# Mutating a Minibinder Against an Aerococcus MaoC-like Protein

Our target was a MaoC-like protein from Aerococcus, possibly a single domain of it. The site joined a loop near its amino terminus, a strand with the loop that follows it, and a loop near its carboxyl terminus.

Here is the target: MEAIYLENCQVGLTFKSRSYHLSEEEAINFAKKYDPQPFHLDKQAAEDSFFKQLCASGWLVTSIMMRLMVESIPFKHGDIGAGVTLNWTKPVYPGDDLHIEGEITDFKPSKSKSDRGIAYVSVKVINQENDVVLENESKVVVFSKDKDFS

And here is the starting minibinder, 91 residues long: SNASAAEQEALAARFRELTQQIISTISQIQDARARIKKGATDADKAELKALKKELRKLMKQAKSVVKKLPNNKVARKQMKFQRYTSKRALA

Predicted complex (target, then binder):
Amino acid sequence: MEAIYLENCQVGLTFKSRSYHLSEEEAINFAKKYDPQPFHLDKQAAEDSFFKQLCASGWLVTSIMMRLMVESIPFKHGDIGAGVTLNWTKPVYPGDDLHIEGEITDFKPSKSKSDRGIAYVSVKVINQENDVVLENESKVVVFSKDKDFS
Amino acid sequence: SNASAAEQEALAARFRELTQQIISTISQIQDARARIKKGATDADKAELKALKKELRKLMKQAKSVVKKLPNNKVARKQMKFQRYTSKRALA
Repeated sequence: MEAIYLENCQVGLTFKSRSYHLSEEEAINFAKKYDPQPFHLDKQAAEDSFFKQLCASGWLVTSIMMRLMVESIPFKHGDIGAGVTLNWTKPVYPGDDLHIEGEITDFKPSKSKSDRGIAYVSVKVINQENDVVLENESKVVVFSKDKDFS
Repeated sequence: SNASAAEQEALAARFRELTQQIISTISQIQDARARIKKGATDADKAELKALKKELRKLMKQAKSVVKKLPNNKVARKQMKFQRYTSKRALA
């Protein structure tokens, strides 16, 4: 896929990622560092919790989504976030295989700067059972093809 | 909305094809302008003029097609956006 910039951005463009396997080790290691809640760290604590089994942090799922976005929809000047909404719709468990499906749903040029605009990107994270586990709406700043930051 | 589903699909496909040609033509305009800034030739200037003429033609065709797709929000949003990028390229 050609890298995306202002003049080649297309409303309705869809993209799909590779599958990402989430290991138990990765889920626990992420939680130890960033989201050390008992139900993300310990199987017995998880059984006694709302989740009923060890589950991945939603922030790890979001981080995996971001990795898969970078791989699947290359923005020429980088994925420069201007806003994000997230809705975690289903728990994710160690051993799950995750992929993303996304679409550019709209684009709005800057009113004041003609060399940029905002691409509106809708992304779903999907598990091996074809269940949506995370819904995302992202705003990405896109710049004109020849924009030079130096 | 009186066009059949098959007719609407064919029009949407035509609009996507025109959109690809518009994007390509804008890219070629940008490349020609970059070469002209580094040392203009008569050939580069003639190419830029021809590319602008082609872009105007493609935009007219795309406008005609999208008018026949009043319920296609994706095509209408894309047409609005490419009017903006085309205006910048023609300036």

The structures were computed rather than measured, so please take every effect on binding as a prediction.

Helix 1 of the binder lay against target Glu7, Asn8, Gln10 and Lys145, while helix 3 ran from target Val11 and Asp106, past Leu6 and Phe107, to Ser114. Each variant was made from, and compared with, the best design so far, which I'll call the reference.

## Ser27Gln/Arg88Lys

Ser27Gln/Arg88Lys was predicted to bind far worse than the start. On helix 1, Ser27 had hydrogen-bonded to target Lys145, and the longer glutamine reached Glu2 and Tyr5 instead. On helix 3, Lys88 kept arginine's links to target Glu7 and Ser114 and added a hydrogen bond to Ser144, but binder Thr85 lost touch with Glu7. Either mutation could have been responsible.

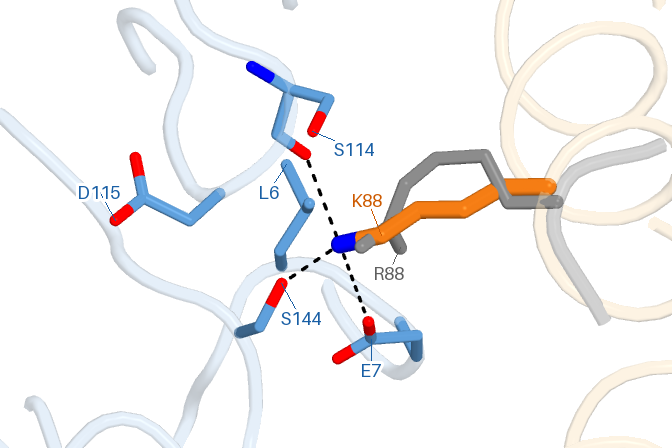
Arg88Lys, with the old side chain in gray, the new in orange, and target residues including Glu7, Ser114 and Ser144 in blue. Throughout, dashed lines are the polar contacts of just the one model drawn; the text follows the consensus of the predictions, so the two can differ.

## Lys77Arg/Gln78Tyr

Predicted affinity fell steeply with Lys77Arg/Gln78Tyr, both on helix 3. Arg77 kept the salt bridge to target Asp106, while Tyr78 kept the hydrogen bond to Val11's backbone and added packing against Gln10 and Val11. However, binder positions 74 and 77 both lost contact with Val11, so perhaps the bulkier pair disturbed the fit there.

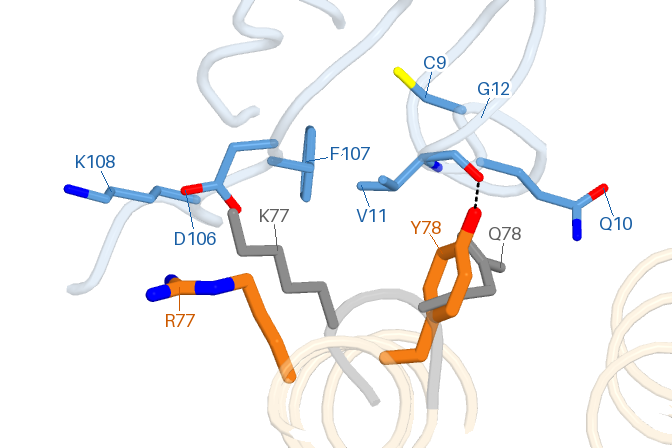
Lys77Arg/Gln78Tyr beside target Gln10, Val11 and Asp106.

## Phe81Leu/Thr85Val

Phe81Leu/Thr85Val, further along helix 3, was predicted to be beneficial and became the reference. Leu81 retained phenylalanine's contacts with target Cys9 and Phe107 but gave up Leu6. Val85 picked up Leu6 while staying against Glu7, and binder Gln78 gained contact with target Gln10. Valine replaces threonine's hydroxyl with a methyl, which plausibly suited this hydrophobic patch, though neither mutation was tested alone.

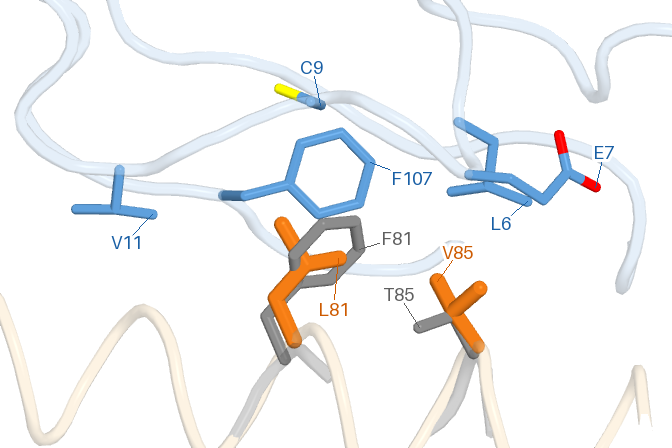
Phe81Leu/Thr85Val with target Leu6, Glu7, Cys9 and Phe107.

## Val66Gln/Lys80Arg

Val66Gln/Lys80Arg was predicted to be neutral, so the reference stood. Position 66, on helix 2, had no lasting target contact before or after. On helix 3, Arg80 formed a salt bridge to target Asp106 and a hydrogen bond to Phe107's backbone, where lysine had held nothing steadily. Notice that new contacts need not raise predicted affinity.

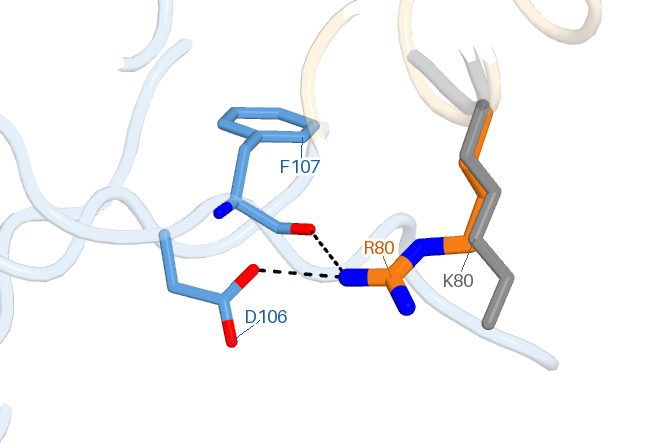
Lys80Arg with target Asp106 and Phe107.

## Arg56Lys/Lys80Arg

With Arg56Lys/Lys80Arg, predicted affinity was essentially unchanged, and neither mutation was kept. Neither side chain at position 56, on helix 2, engaged the target, and Arg80 again paired with target Asp106. Surface salt bridges often yield little because both charges must shed water, which may have applied here.

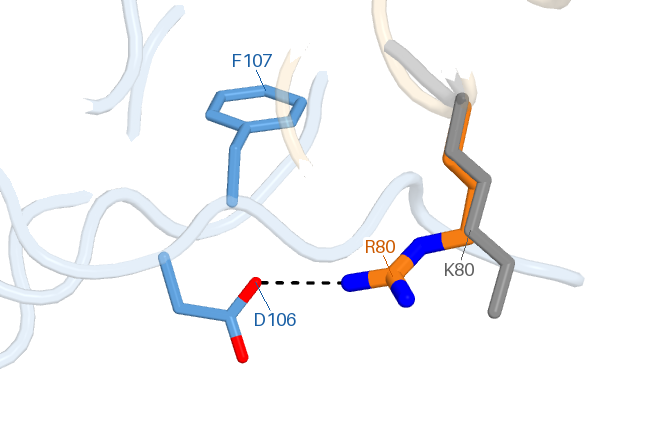
Lys80Arg near target Asp106 and Phe107.

## Lys80Arg/Gln82Leu/Tyr84His

Lys80Arg/Gln82Leu/Tyr84His was computed to be favorable, and all three helix 3 mutations entered the reference. Arg80 engaged target Asp106 and Phe107, while position 82 remained without a stable partner. His84 preserved tyrosine's contacts with target Leu6, Pro109 and the Ser114 backbone, and also nestled against Ser114. Binder Arg88 traded its Glu7 salt bridge for contact with target Asp115, and binder Gln78 let go of Gln10.

The smaller ring may have fitted the loop better, or leucine may have stabilized the helix. Since Arg80 had appeared in neutral variants, it probably did not act alone.

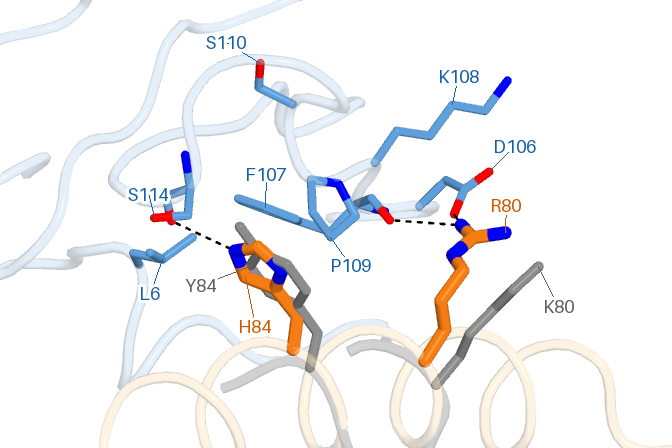
Tyr84His and Lys80Arg with target Leu6, Asp106, Phe107, Pro109 and Ser114.

## Ser27Gln/Gln30Val

Back on helix 1, Ser27Gln/Gln30Val was predicted to bind worse. Ser27 had only grazed target Lys145, whereas Gln27 hydrogen-bonded to it and to Tyr5. But Gln30 had hydrogen-bonded to target Glu7 and lain against Lys145, and the short, nonpolar valine did neither. Binder Asp31 also lost its salt bridge to Lys145. The losses apparently outweighed the gains.

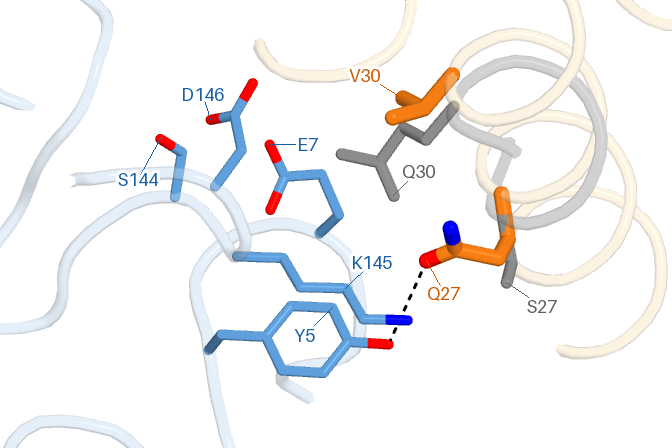
Ser27Gln/Gln30Val with target Tyr5, Glu7 and Lys145.

## Gln30Trp/Leu81Val

Gln30Trp/Leu81Val was predicted to be strongly deleterious. Tryptophan merely brushed target Glu7 and Asp146, without glutamine's hydrogen bond, and binder Asp31 again parted from Lys145. Val81 still reached target Phe107 but no longer Cys9. One side chain may have been too large and the other too short.

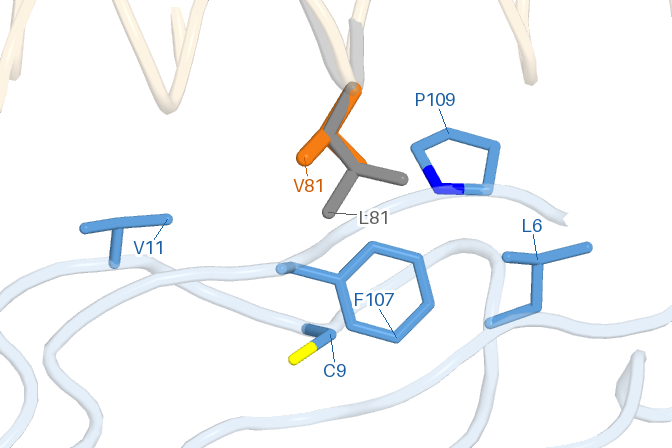
Leu81Val among target Leu6, Cys9 and Phe107.

## Gln30His/Gln78Tyr/Leu81Trp

For Gln30His/Gln78Tyr/Leu81Trp, predicted affinity fell sharply. The binder could not be placed reliably, so its new contacts were unknown. Gln30 and Gln78 had hydrogen-bonded to target Glu7 and Val11, and Leu81 had rested against Cys9 and Phe107. Aromatic rings in all those places may have overcrowded the interface.

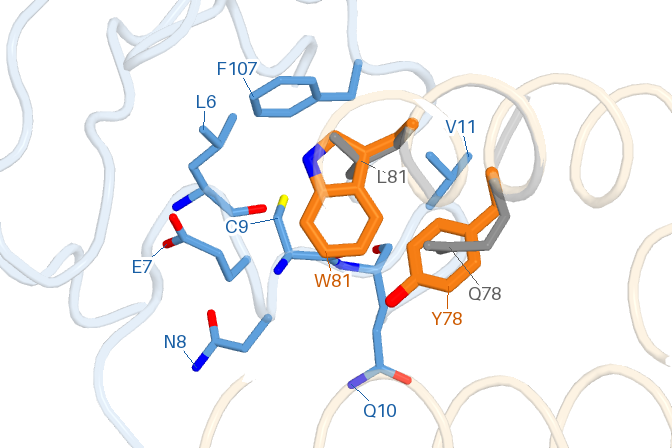
Leu81Trp and Gln78Tyr, laid onto the reference pose, with target Cys9, Val11 and Phe107.

## Leu81Val/Val85Lys

Leu81Val/Val85Lys was computed to be highly unfavorable, and no dependable binding arrangement emerged. The mutations shortened the side chain facing target Cys9 and Phe107 and put a charge where valine had met Leu6 and Glu7. You might expect lysine to welcome Glu7, but losing hydrophobic cover may have mattered more.

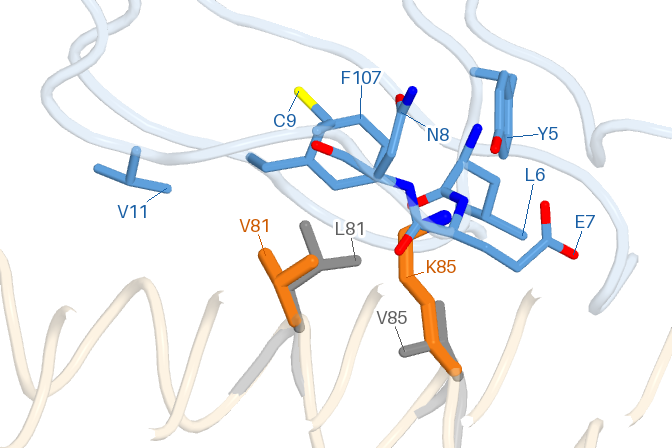
Leu81Val/Val85Lys, superimposed on the reference pose, with target Leu6, Glu7, Cys9 and Phe107.

## Asp31Phe/Arg80Lys/Arg88Lys

The variant Asp31Phe/Arg80Lys/Arg88Lys was predicted to bind much worse, and its position on the target was uncertain. Phenylalanine could not reproduce Asp31's salt bridge to target Lys145. The lysines kept the positive charges but lacked the guanidinium groups of the arginines, which had hydrogen-bonded to target Phe107, Ser114 and Ser144. Any of these changes could have contributed.

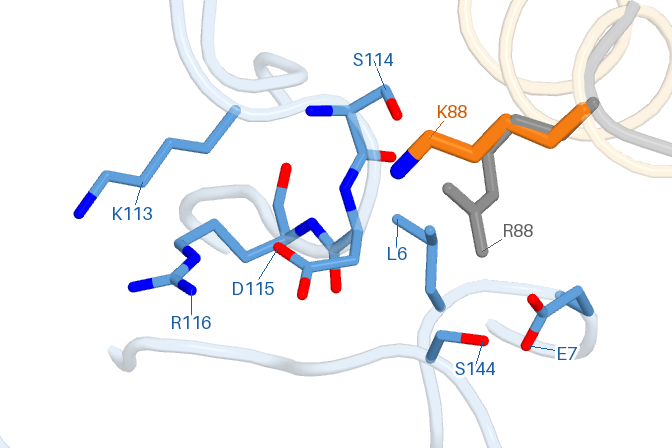
Arg88Lys, overlaid on the reference pose, with target Ser114, Asp115 and Ser144.

## Ser27Asp/His84Gln

A large fall in predicted affinity followed Ser27Asp/His84Gln. Asp27 formed a salt bridge with target Lys145, which serine had only skimmed, but binder Gln30 and Asp31 both lost that lysine, suggesting competition for it. Gln84 retained target Pro109 and the Ser114 backbone bond and added a bond to Arg116's backbone, yet lacked the ring's packing against Leu6 and Ser114. Binder Arg88 also lost its bond to the Ser114 backbone.

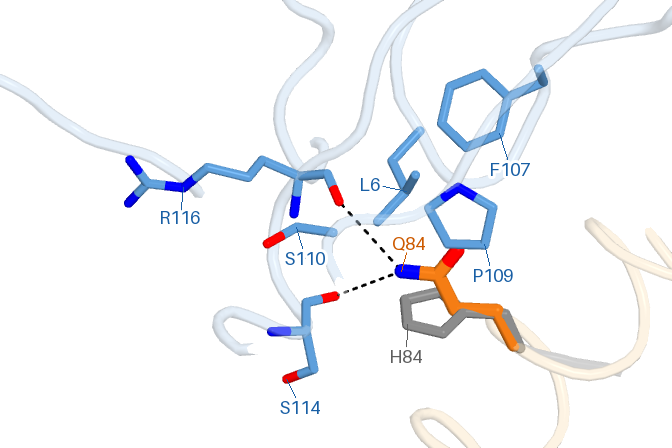
His84Gln with target Leu6, Pro109, Ser114 and Arg116.

## Gln30Asp/Lys77Trp/Arg88Gln

Gln30Asp/Lys77Trp/Arg88Gln was predicted to be severely deleterious. With no trustworthy model of the complex, we can reason only from the old contacts. Asp30 may have repelled target Glu7, glutamine's former partner. Trp77 could not form a salt bridge with target Asp106, and Gln88 had less reach toward Ser114 and Ser144.

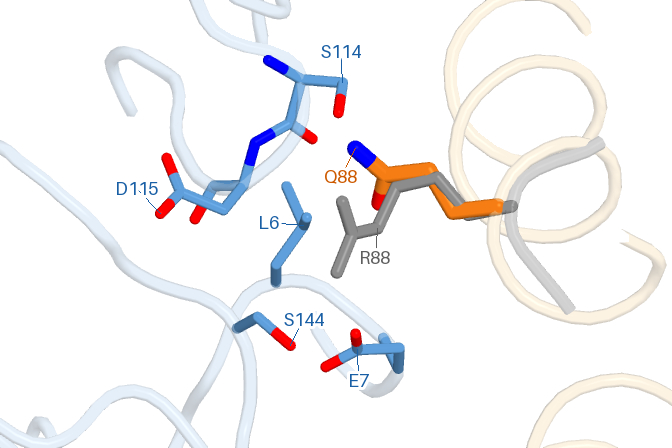
Arg88Gln, laid onto the reference pose, with target Glu7, Ser114 and Ser144.

## Lys77Leu/Gln78Ala/His84Thr

Predicted affinity also fell a long way with Lys77Leu/Gln78Ala/His84Thr, and the binding geometry was unresolved. Gone were the charge that had paired with target Asp106, the amide at Val11's backbone, and the ring against Leu6 and Pro109. Helix 3 had probably lost too many anchors at once.

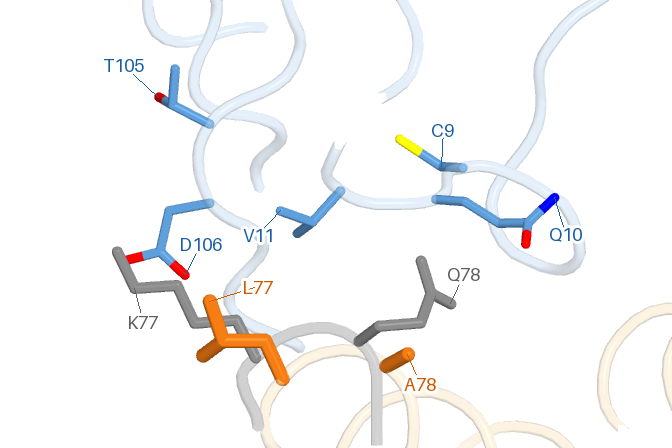
Lys77Leu and Gln78Ala with target Gln10, Val11 and Asp106.

## Gln30Phe/Val74Leu/Lys77Ser

Gln30Phe/Val74Leu/Lys77Ser was computed to be unfavorable. Phe30 still lay against target Glu7 and Lys145, but without the hydrogen bond. On helix 3, Leu74 extended beyond target Val11 to Gly12 and Thr105, and Ser77 replaced the Asp106 salt bridge with hydrogen bonds to Asp106 and Phe107's backbone. Binder Asp31 lost its bridge to Lys145 too. The added contacts seemingly did not repay these losses.

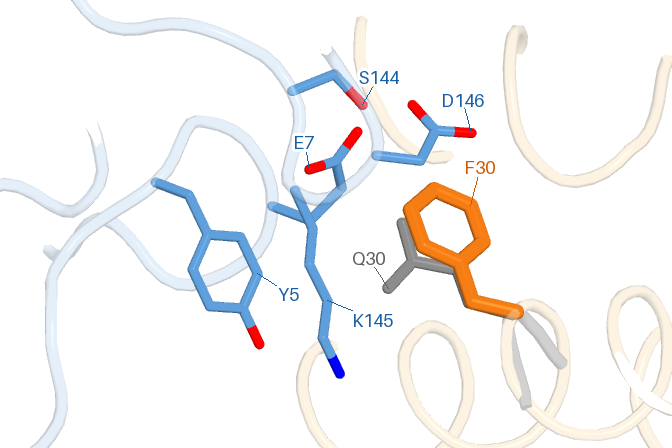
Gln30Phe with target Glu7, Lys145 and Asp146.

## Ile23Leu/Lys77Val/His84Tyr

Ile23Leu/Lys77Val/His84Tyr was predicted to bind far worse, with no convincing placement on the target. Ile23, on helix 1, had rested against target Asn8 and Gln10, and leucine changed that side chain's shape. Valine removed the charge facing target Asp106. Tyr84 had sat against Pro109 in earlier references, just as histidine did, so its return alone seemed an unlikely explanation.

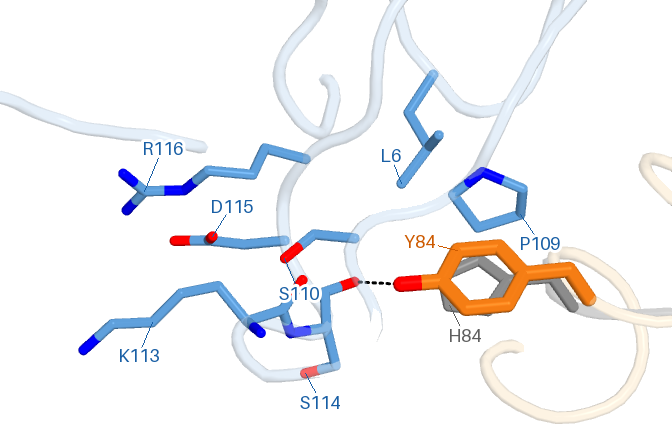
His84Tyr with target Leu6, Pro109 and Ser114.

## What this target wanted from a binder

The best design overall carried Lys80Arg/Phe81Leu/Gln82Leu/Tyr84His/Thr85Val and was predicted to bind far better than the start, with a confidently modeled interface.

Here is its sequence: SNASAAEQEALAARFRELTQQIISTISQIQDARARIKKGATDADKAELKALKKELRKLMKQAKSVVKKLPNNKVARKQMRLLRHVSKRALA

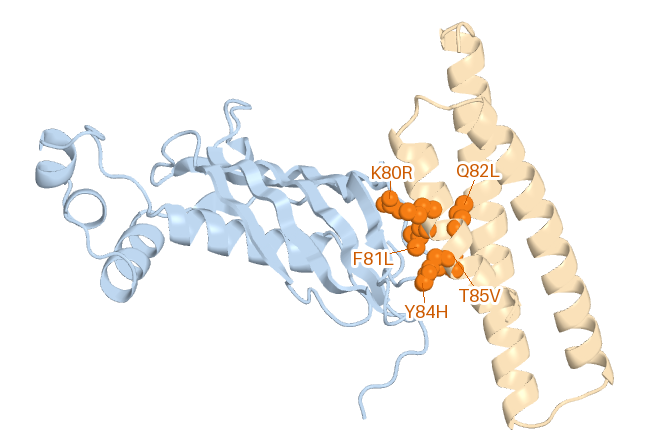
The whole final complex, with the target pale blue, the binder pale orange, and side chains that differ from the start as orange spheres.

So what should you take home? Mutations always came in groups, so these preferences are inferences. On binder helix 3, the predictions favored moderately sized hydrophobic residues, Leu81 and Val85, over target Leu6, Cys9 and Phe107, with a compact ring, His84, against Pro109 and Ser114. Around them they favored long polar side chains: Lys77 at target Asp106, Gln78 at Val11's backbone, and Arg88 at Ser114 and Ser144. Binder Arg80 fitted alongside without a clear benefit of its own.

On helix 1, the predictions favored keeping Gln30 bonded to target Glu7 and Asp31 paired with Lys145, with a small serine at position 27. Binder Gln20, Ile23, Ile26 and, on helix 3, Val74 completed the cover of the target's amino-terminal loop.

Predicted affinity fell in every variant that replaced binder Ser27, Gln30, Lys77, Gln78 or Arg88, put valine or tryptophan at 81, or put lysine at 85. Above all, the predictions favored refining the fit of helix 3 and avoiding new contacts that came at the cost of the salt bridges to target Asp106 and Lys145.